Engineer: The target is the oxygen sensor histidine kinase NreB from an unclassified Streptomyces, possibly just one domain of it.

Target sequence: MAGSGGRREAPGAGVLQERNRLAAELHDTVAQGLTSMHMLLDAADRQWTREPGQARVLVRQAAAAARENLAQARRLIHDLAPPELDGTSLPQALRRMCAAAQTGAGAGAGDGDGVSGASRAPGAPGGRVRFRVVGEARGVGGIVEGAVVRAVQGALGNVRRHARASEAVVTLTYQPDAVVLDVWDDGVGFDPAELRGDGLRLLRRRIEYLGGTAVVESTPGGGTVVSVCLPAPAGGPA

Starting binder sequence: DEDERVEAYVRAYFEVFLEYADDYDRLFGIDEDEVRDLAEEFLELVEDQFRESGKDYLFPRVREEFEKRYDEL

In silico complex, binder last:
């Protein structure tokens, strides 16, 4: 009886039910925050002509109140942060994700979007996924760390779908005012003008709205690099 | 001026939408079509606010500017 190693269950109906319940709570919290924010914006609108300085203060107060309201709801949802970040540092989470990607190369591989991988999906036997940290690791905030985790998930998913890479390297770089993620692989590459349906498009948009940048560099036969840079000031100069 | 007022509304609502979308994506892992559906649902909530405040005449312009920001991704 080998019950110790093979019985881990995928997240089941109970996990999905909990996420659906929290989504409803998130929706209600957003609606309440919008009501409060709109009242302040409406007050600002009424004062705009007569007291434009006070109106601008009210607009800033409205945005801050709405963000604080969402932050409270986020604390209720915090245990639904990417499982990789639960109770751990970002570098430790990424190390575990890379280790998992290396051991899971053959299992459940290759079927992300159905591109050509179905005809020959040997997995990536012997594929190596390495992780490096450059600079002094530090806290950079949950939103930034979550975005980095999702970037790694997306990039490693693309590595798996591009099967035949012998190596991938994930590098997390801490800079004084930013955190940088690079995911390189030596696989077959692709023409960037034909990029589609891979989830990185959504990530790029979010990264840009967080004030960051995301770049994918690839050539057929020349491998791929996904680079993400996110602002992460340590407290600013002064 | 009405353009500055609309911009103030749009900036505030779009900032909140981005946070809402990120939280929702954390729950489910959603694609671009689902983000667009979420934006439409969010705009319905915003429309209700303008309707309740007696300013529903501003919402078409607010929606238009919100969608421009959404499409500029």
């Amino acid at each position: 009886m080998a019950g110790s190693g093979g019985r881990r269950e995928a997240p089941g109906a109970g996990v999905l039910q909990e996420r659906n319940r929290l989504a409803a709570e998130l929706h209600d919290t957003v609606a309440q925050g919008l009501t409060s924010m709109h009242m302040l914006l409406d007050a600002a609108d009424r004062q705009w002509t007569r007291e434009p300085g006070q109106a601008r203060v009210l607009v800033r107060q409205a945005a801050a109140a709405a963000r604080e309201n969402l932050a409270q709801a986020r604390r209720l949802i915090h245990d639904l942060a990417p499982p990789e970040l639960d109770g751990t540092s970002l570098p430790q989470a990424l190390r575990r994700m890379c280790a998992a990607a290396q051991t899971g190369a053959g299992a459940g591989a290759g079927d992300g979007d159905g591109v050509s991988g179905a005809s020959r999906a040997p997995g990536a036997p012997g594929g190596r996924v390495r992780f490096r940290v450059v600079g002094e690791a530090r806290g950079v905030g949950g939103i930034v760390e979550g975005a980095v985790v999702r970037a790694v998930q997306g990039a490693l998913g693309n590595v798996r779908r591009h099967a035949r890479a012998s190596e991938a390297v994930v590098t997390l770089t801490y800079q004084p005012d930013a955190v940088v993620l690079d995911v390189w692989d030596d696989g077959v590459g692709f023409d960037p003008a034909e990029l589609r349906g891979d989830g990185l498009r959504l990530l790029r948009r979010r990264i840009e709205y967080l004030g960051g940048t995301a770049v994918v560099e690839s050539t057929p036969g020349g491998g791929t690099v996904v680079s993400v840079c996110l602002p992460a000031p340590a407290g600013g100069p002064a | 001026d009405e353009d500055e007022r609309v911009e103030a509304y749009v900036r505030a609502y779009f900032e909140v939408f981005l946070e809402y979308a990120d939280d929702y994506d954390r729950l489910f892992g959603i694609d671009e079509d689902e983000v667009r559906d979420l934006a439409e649902e969010f705009l319905e909530l915003v429309e209700d606010q303008f309707r309740e405040s007696g300013k529903d005449y501003l919402f078409p312009r607010v929606r238009e500017e919100f969608e421009k920001r959404y499409d500029e991704l």

Analyst: All structures and binding outcomes here come from computed predictions, not measurements.

Engineer: Binder Y20, in helix 1, rests against target L26 and V30. How is Y20→L predicted to bind compared with the starting design, our baseline?

Analyst: More weakly. Leucine touches the same residues, but the pose shifts and binder D25 loses its salt bridges to target R150 and R206. The larger ring may hold the helix in register.

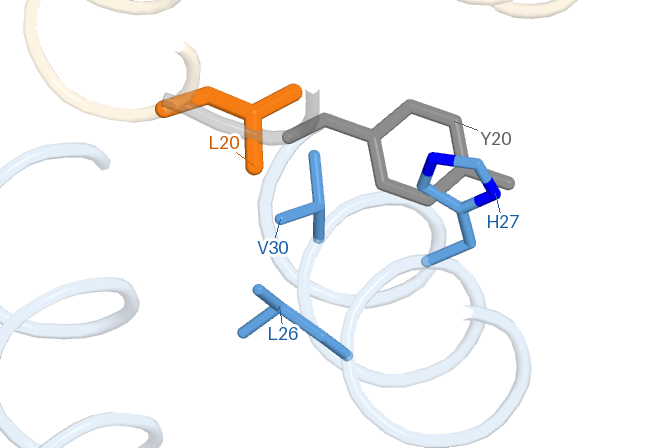
Y20→L beside target L26, H27 and V30, with the old side chain gray, the new one orange and target residues blue. Here and below, any dashes link polar atoms that lie close in one sampled model; a bond that most other predictions lack is treated as absent in the text.

Engineer: Binder L27 touches target R19, L22, A23 and I77. Does L27→F compromise predicted binding?

Analyst: Yes, it does. Of those partners, phenylalanine keeps only I77, though its backbone hydrogen-bonds to target R150. The rigid ring probably fits poorly where branched leucine nestles.

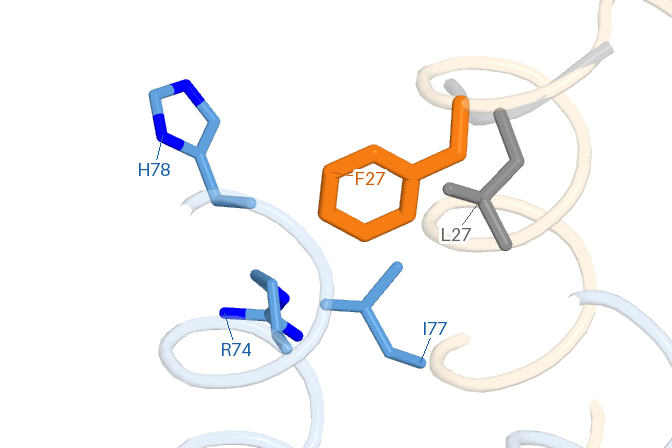
L27→F near target R74, I77 and H78, with the old binder overlaid on the new pose.

Engineer: Binder R26 sits near a like charge, target R74. Is the R26→Q mutant predicted to bind less well than the baseline?

Analyst: No, about as well. Glutamine removes that pairing, touches target I77 and H78, and hydrogen-bonds to R206 and the L80 backbone. These contacts bring no evident gain, so arginine stays.

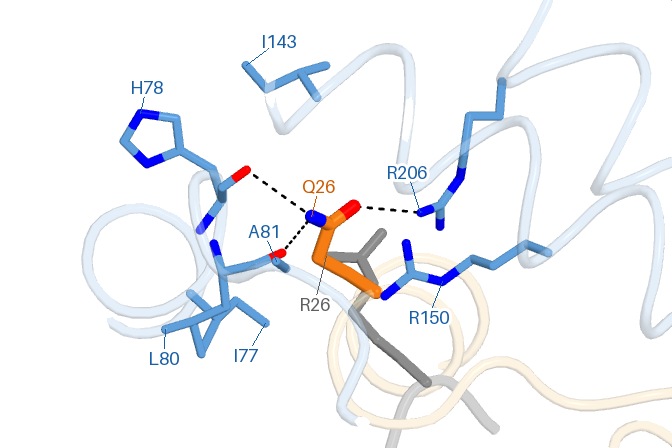
R26→Q among target I77, H78, L80, R150 and R206.

Engineer: Binder Y13 lies against target L34, M37 and L41 and hydrogen-bonds to H38. Binder Q49, in helix 2, touches target L34 and H38 and hydrogen-bonds to T35. Describe the prediction for Y13→L with Q49→H.

Analyst: It binds more weakly than the baseline in the model. Leucine retains only M37, while histidine hydrogen-bonds to T35 and H38 but leaves L34. Reduced hydrophobic coverage may be responsible, though neither edit can be blamed individually.

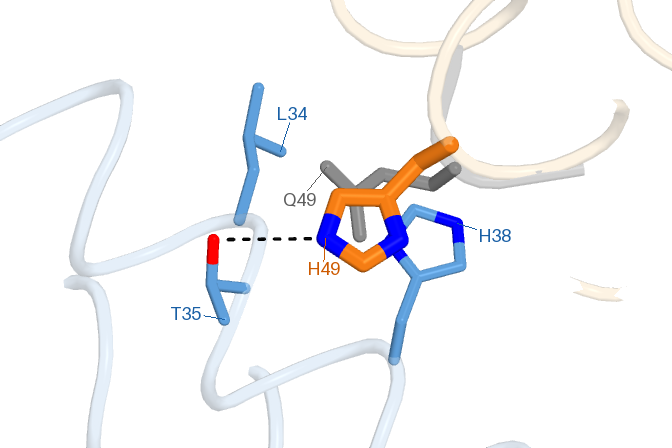
Q49→H near target L34, T35 and H38, with the old binder overlaid on the new pose.

Engineer: Does Q49→D alone, shortening that neighbor of target L34, T35 and H38, compromise predicted binding?

Analyst: No, it roughly matches the baseline. Aspartate gives up L34 but still hydrogen-bonds to T35 and touches H38. Keeping those polar contacts may be enough.

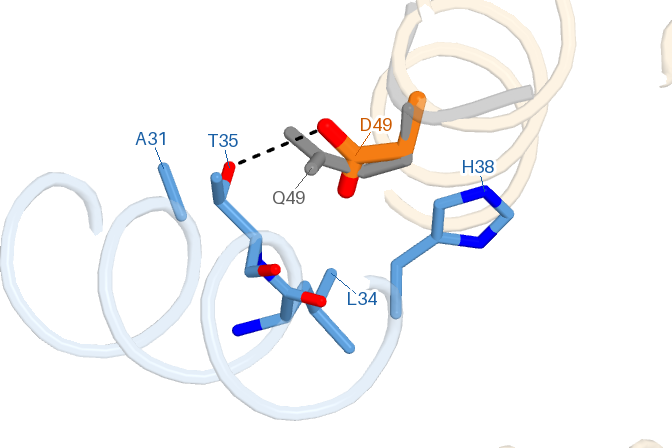
Q49→D beside target A31, L34, T35 and H38.

Engineer: Binder R5, in helix 1, forms a salt bridge with target D45 and leans on W48. Is R5→K expected to bind less well?

Analyst: No, it is expected to bind better, and becomes the baseline. Lysine keeps the bridge and the W48 contact. Nearby, binder Y9 gains target V59 and a hydrogen bond to the L41 backbone, while binder E4 leaves W48. Those shifts also appear in the weaker double mutant, so they don't explain the gain by themselves.

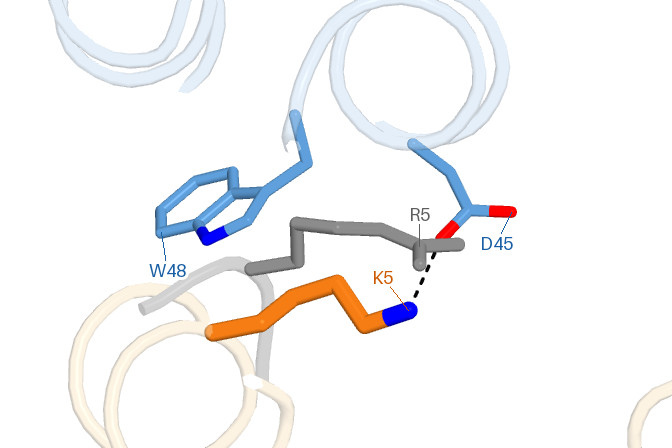
R5→K beside target D45 and W48.

Engineer: Binder D23 touches target L26 and forms a salt bridge with R74. How does D23→I compare with the new baseline?

Analyst: Predicted binding is about the same, so aspartate stays. Isoleucine contacts target L26, L70, R74 and I77. The added hydrophobic contact may offset the lost salt bridge.

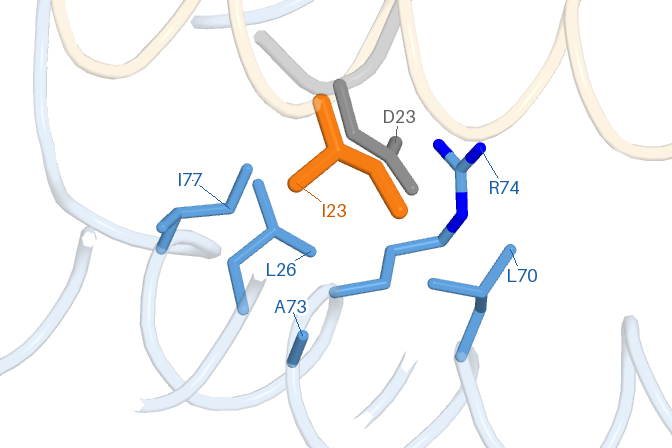
D23→I among target L26, L70, R74 and I77.

Engineer: Binder A12, in helix 1, only grazes target M37, V59 and A63. Does A12→L compromise predicted binding?

Analyst: Yes. Leucine reaches target L41, A62 and A63, but binder Y9 loses its hold on L41's backbone and V59, and binder E4 loses a salt bridge to target R56. The bulk probably crowds a spot that suits a small residue.

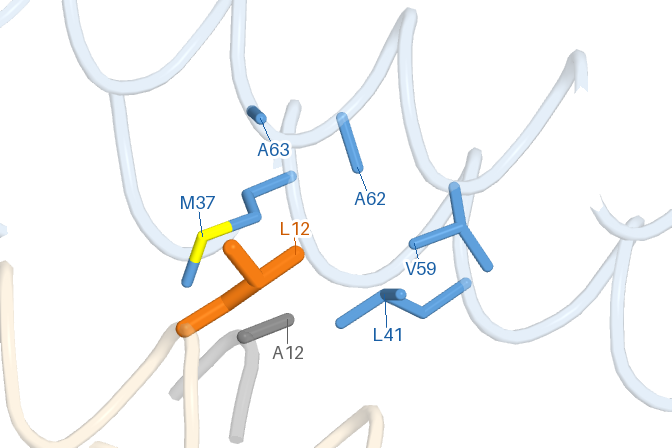
A12→L among target M37, L41, V59, A62 and A63.

Engineer: Binder Y24 rests on target L26. Is Y24→D predicted to bind less well?

Analyst: Yes, far less well. Aspartate finds a salt bridge with target R206 but abandons L26, and binder L27 loses target I77. A new ion pair apparently cannot replace aromatic cover on this hydrophobic patch.

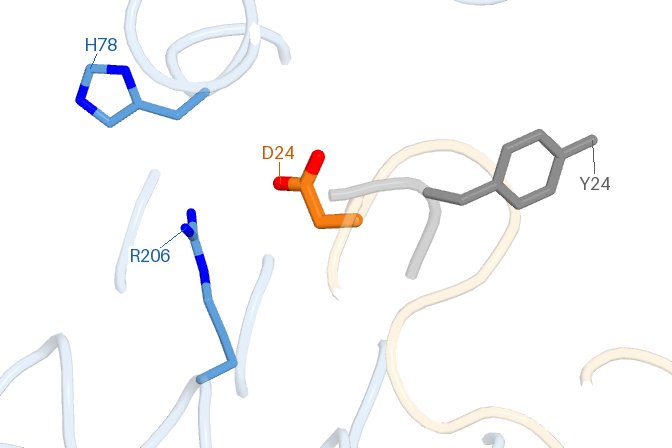
Y24→D near target H78 and R206, with the old binder overlaid on the new pose.

Engineer: Binder F42, in helix 2, spans target V30 and L34. Describe the modelled binding of F42→L.

Analyst: It is weaker than the baseline's. Leucine keeps L34 but loses V30, which suggests the ring's reach is needed to cover both.

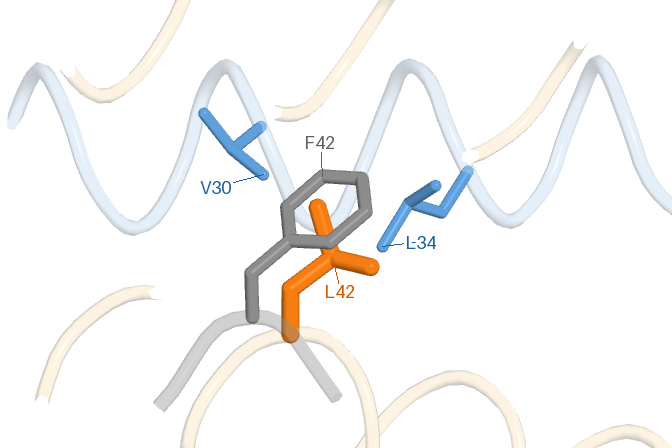
F42→L beside target V30 and L34.

Engineer: Binder E72, in helix 3, forms a salt bridge with target R196. Does E72→K compromise predicted binding?

Analyst: No, it about matches the baseline. Lysine makes no lasting contact with the target, so that bridge probably contributes little.

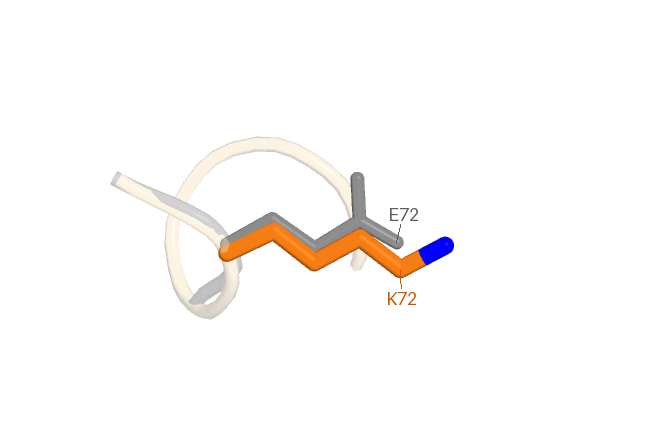
E72→K, with the old binder overlaid on the new pose and no target residue close enough to draw.

Engineer: Back at binder Q49, which touches target L34, T35 and H38, is Q49→E expected to bind less well?

Analyst: No, about as well, and glutamine stays. Glutamate has a similar shape and keeps the same contacts, including the hydrogen bond to T35. As with aspartate, negative charge seems tolerated here.

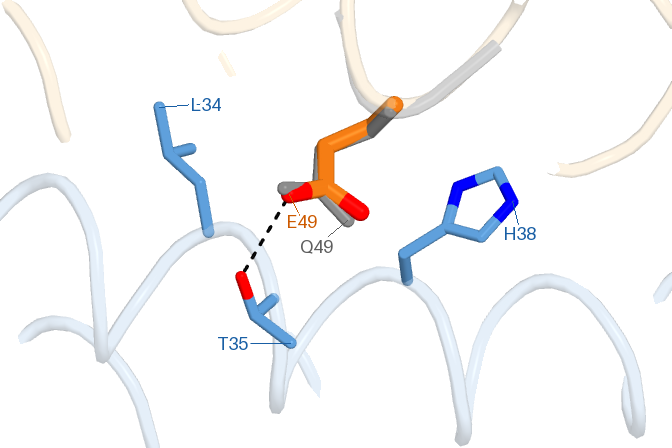
Q49→E beside target L34, T35 and H38.

Engineer: Binder G29, in a loop, just brushes target R150 and Q153. How does G29→F compare?

Analyst: It is predicted to bind much as the baseline does. The ring lies against target L80, A81, P82 and R150. Extra contact at this edge apparently adds little, and glycine stays.

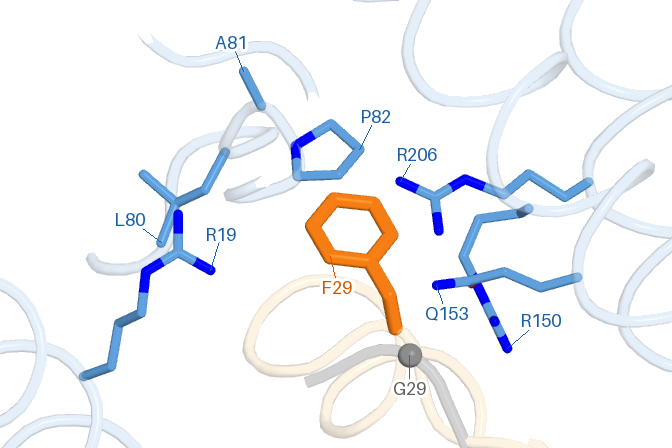
G29→F near target L80, A81, P82, R150 and Q153.

Engineer: Binder Y9 touches target L41 and V59 and hydrogen-bonds to the L41 backbone. Binder L45, in helix 2, touches target A31 and L34. Does Y9→F with L45→M compromise predicted binding?

Analyst: No, it's an improvement, and both edits enter the baseline. Phenylalanine loses the hydrogen bond but contacts target L41, A44, D45 and V59. Flexible methionine keeps A31 and L34 and adds target H27 and V30. Broader packing is a plausible reason, though either edit could supply the gain.

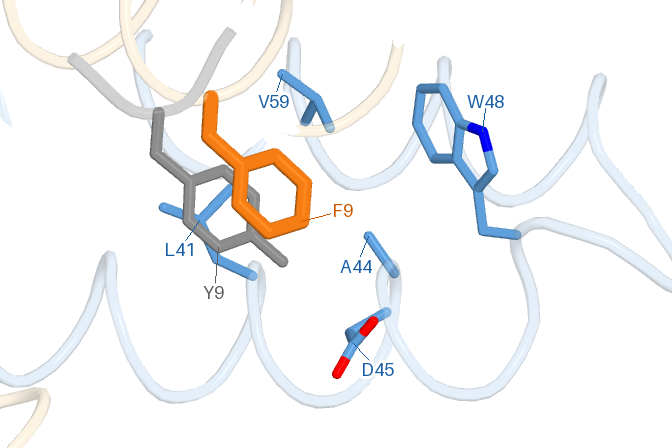
Y9→F among target L41, A44, D45, W48 and V59.

Engineer: Binder F50, in helix 2, sits against target H38. Is F50→W predicted to bind less well than this baseline?

Analyst: No, better, so it is carried forward. Tryptophan keeps H38 and extends to target L41. The larger ring probably covers enough extra surface to outweigh the hydrogen bond that binder Y13 loses to H38.

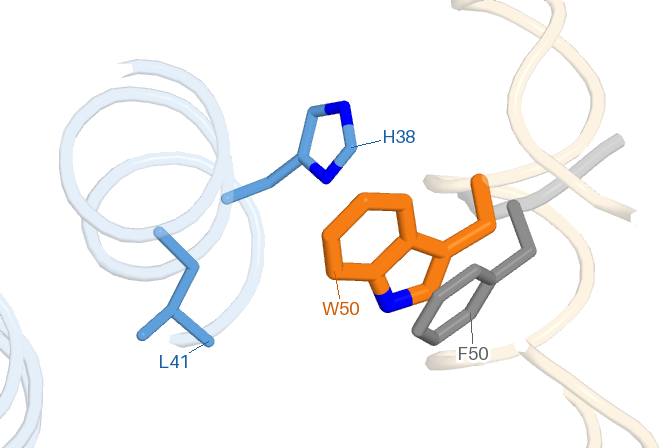
F50→W beside target H38 and L41.

Engineer: Binder E41, in helix 2, touches and hydrogen-bonds to target H27. Describe the prediction for E41→D.

Analyst: Modelled binding is far weaker than the baseline's. Aspartate has no stable target contact, and binder F28 loses target L22. With the same charge but one carbon fewer, it probably cannot reach H27.

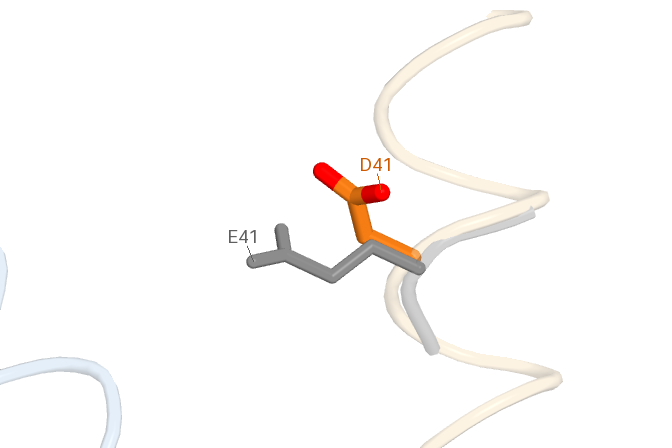
E41→D, with the old binder overlaid on the new pose and no target residue close enough to draw.

Engineer: Binder Y13 now touches target L34, M37 and L41, while binder D23 touches target L26 and pairs with R74. Does Y13→F with D23→L compromise predicted binding?

Analyst: Yes, it does. Phenylalanine keeps tyrosine's partners, and leucine touches target L26, R74 and I77 without the salt bridge. Binder E41 also loses its packing against target H27. Isoleucine was tolerated at 23 in an earlier baseline, so the missing bridge is no sure explanation, and the two edits' effects can't be separated.

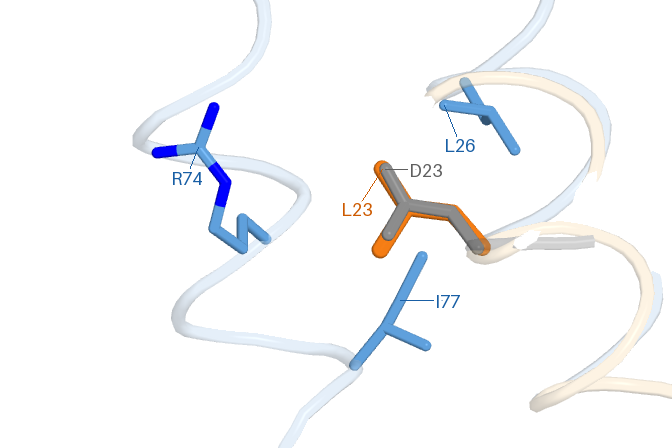
D23→L beside target L26, R74 and I77, with the old binder overlaid on the new pose.

Engineer: Binder V46, in helix 2, touches target L34. Is V46→E expected to bind less well?

Analyst: Yes, far less well. The prediction settles on no reliable arrangement, so new contacts are unknown. Burying a charge against leucine could plausibly disrupt the interface or the binder's own core.

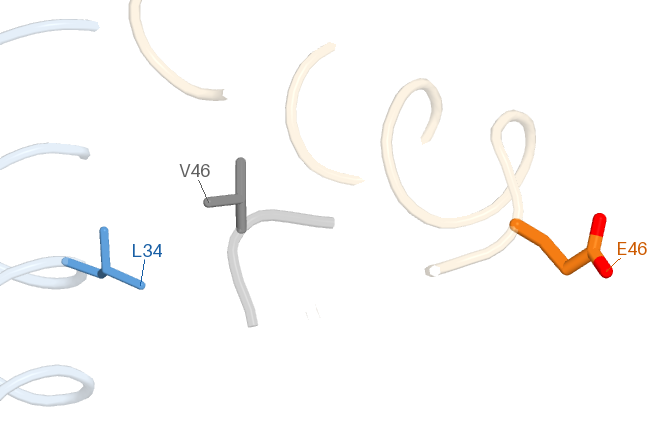
V46→E near target L34, with the mutant overlaid on the earlier design's pose.

Engineer: Which design comes out best overall?

Analyst: The one carrying R5→K, Y9→F, L45→M and F50→W. Its interface is confidently modelled, and it is predicted to bind far better than the starting design.

Final binder sequence: DEDEKVEAFVRAYFEVFLEYADDYDRLFGIDEDEVRDLAEEFLEMVEDQWRESGKDYLFPRVREEFEKRYDEL

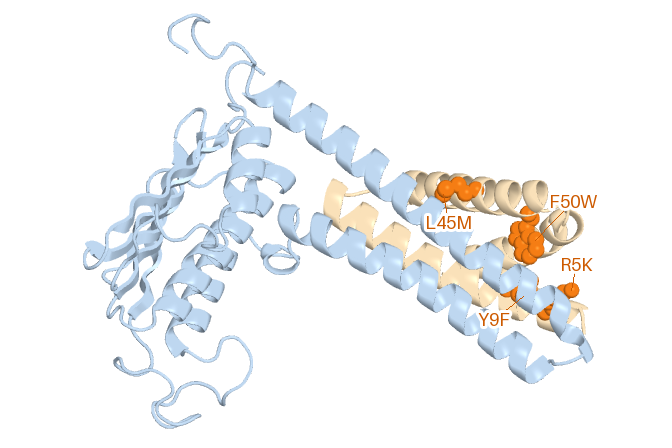
The whole final complex, with the target pale blue, the binder pale orange and side chains that differ from the start as orange spheres.

Engineer: What does this target want from a binder?

Analyst: The predictions favor close hydrophobic coverage of target L26, V30, L34, M37 and L41 by binder helices 1 and 2. On the binder, that means aromatics at 20, 24 and 42, tryptophan at 50, leucine at 27, a small residue at 12 and a nonpolar one at 46. F9 and M45 are favored as a pair, and Y13 is worth keeping, though it was only changed alongside other edits.

Among polar residues, they favor lysine at binder position 5 facing target D45, and glutamate at 41, long enough to reach target H27. Binder positions 23, 26, 29, 49 and 72 tolerate some single edits without gaining from them.

They disfavor shrinking the central aromatics, adding bulk at 12 or 27, shortening 41, and putting acidic residues at 24 or 46. New contacts alone are a poor guide, since several mutants gain them with no predicted benefit.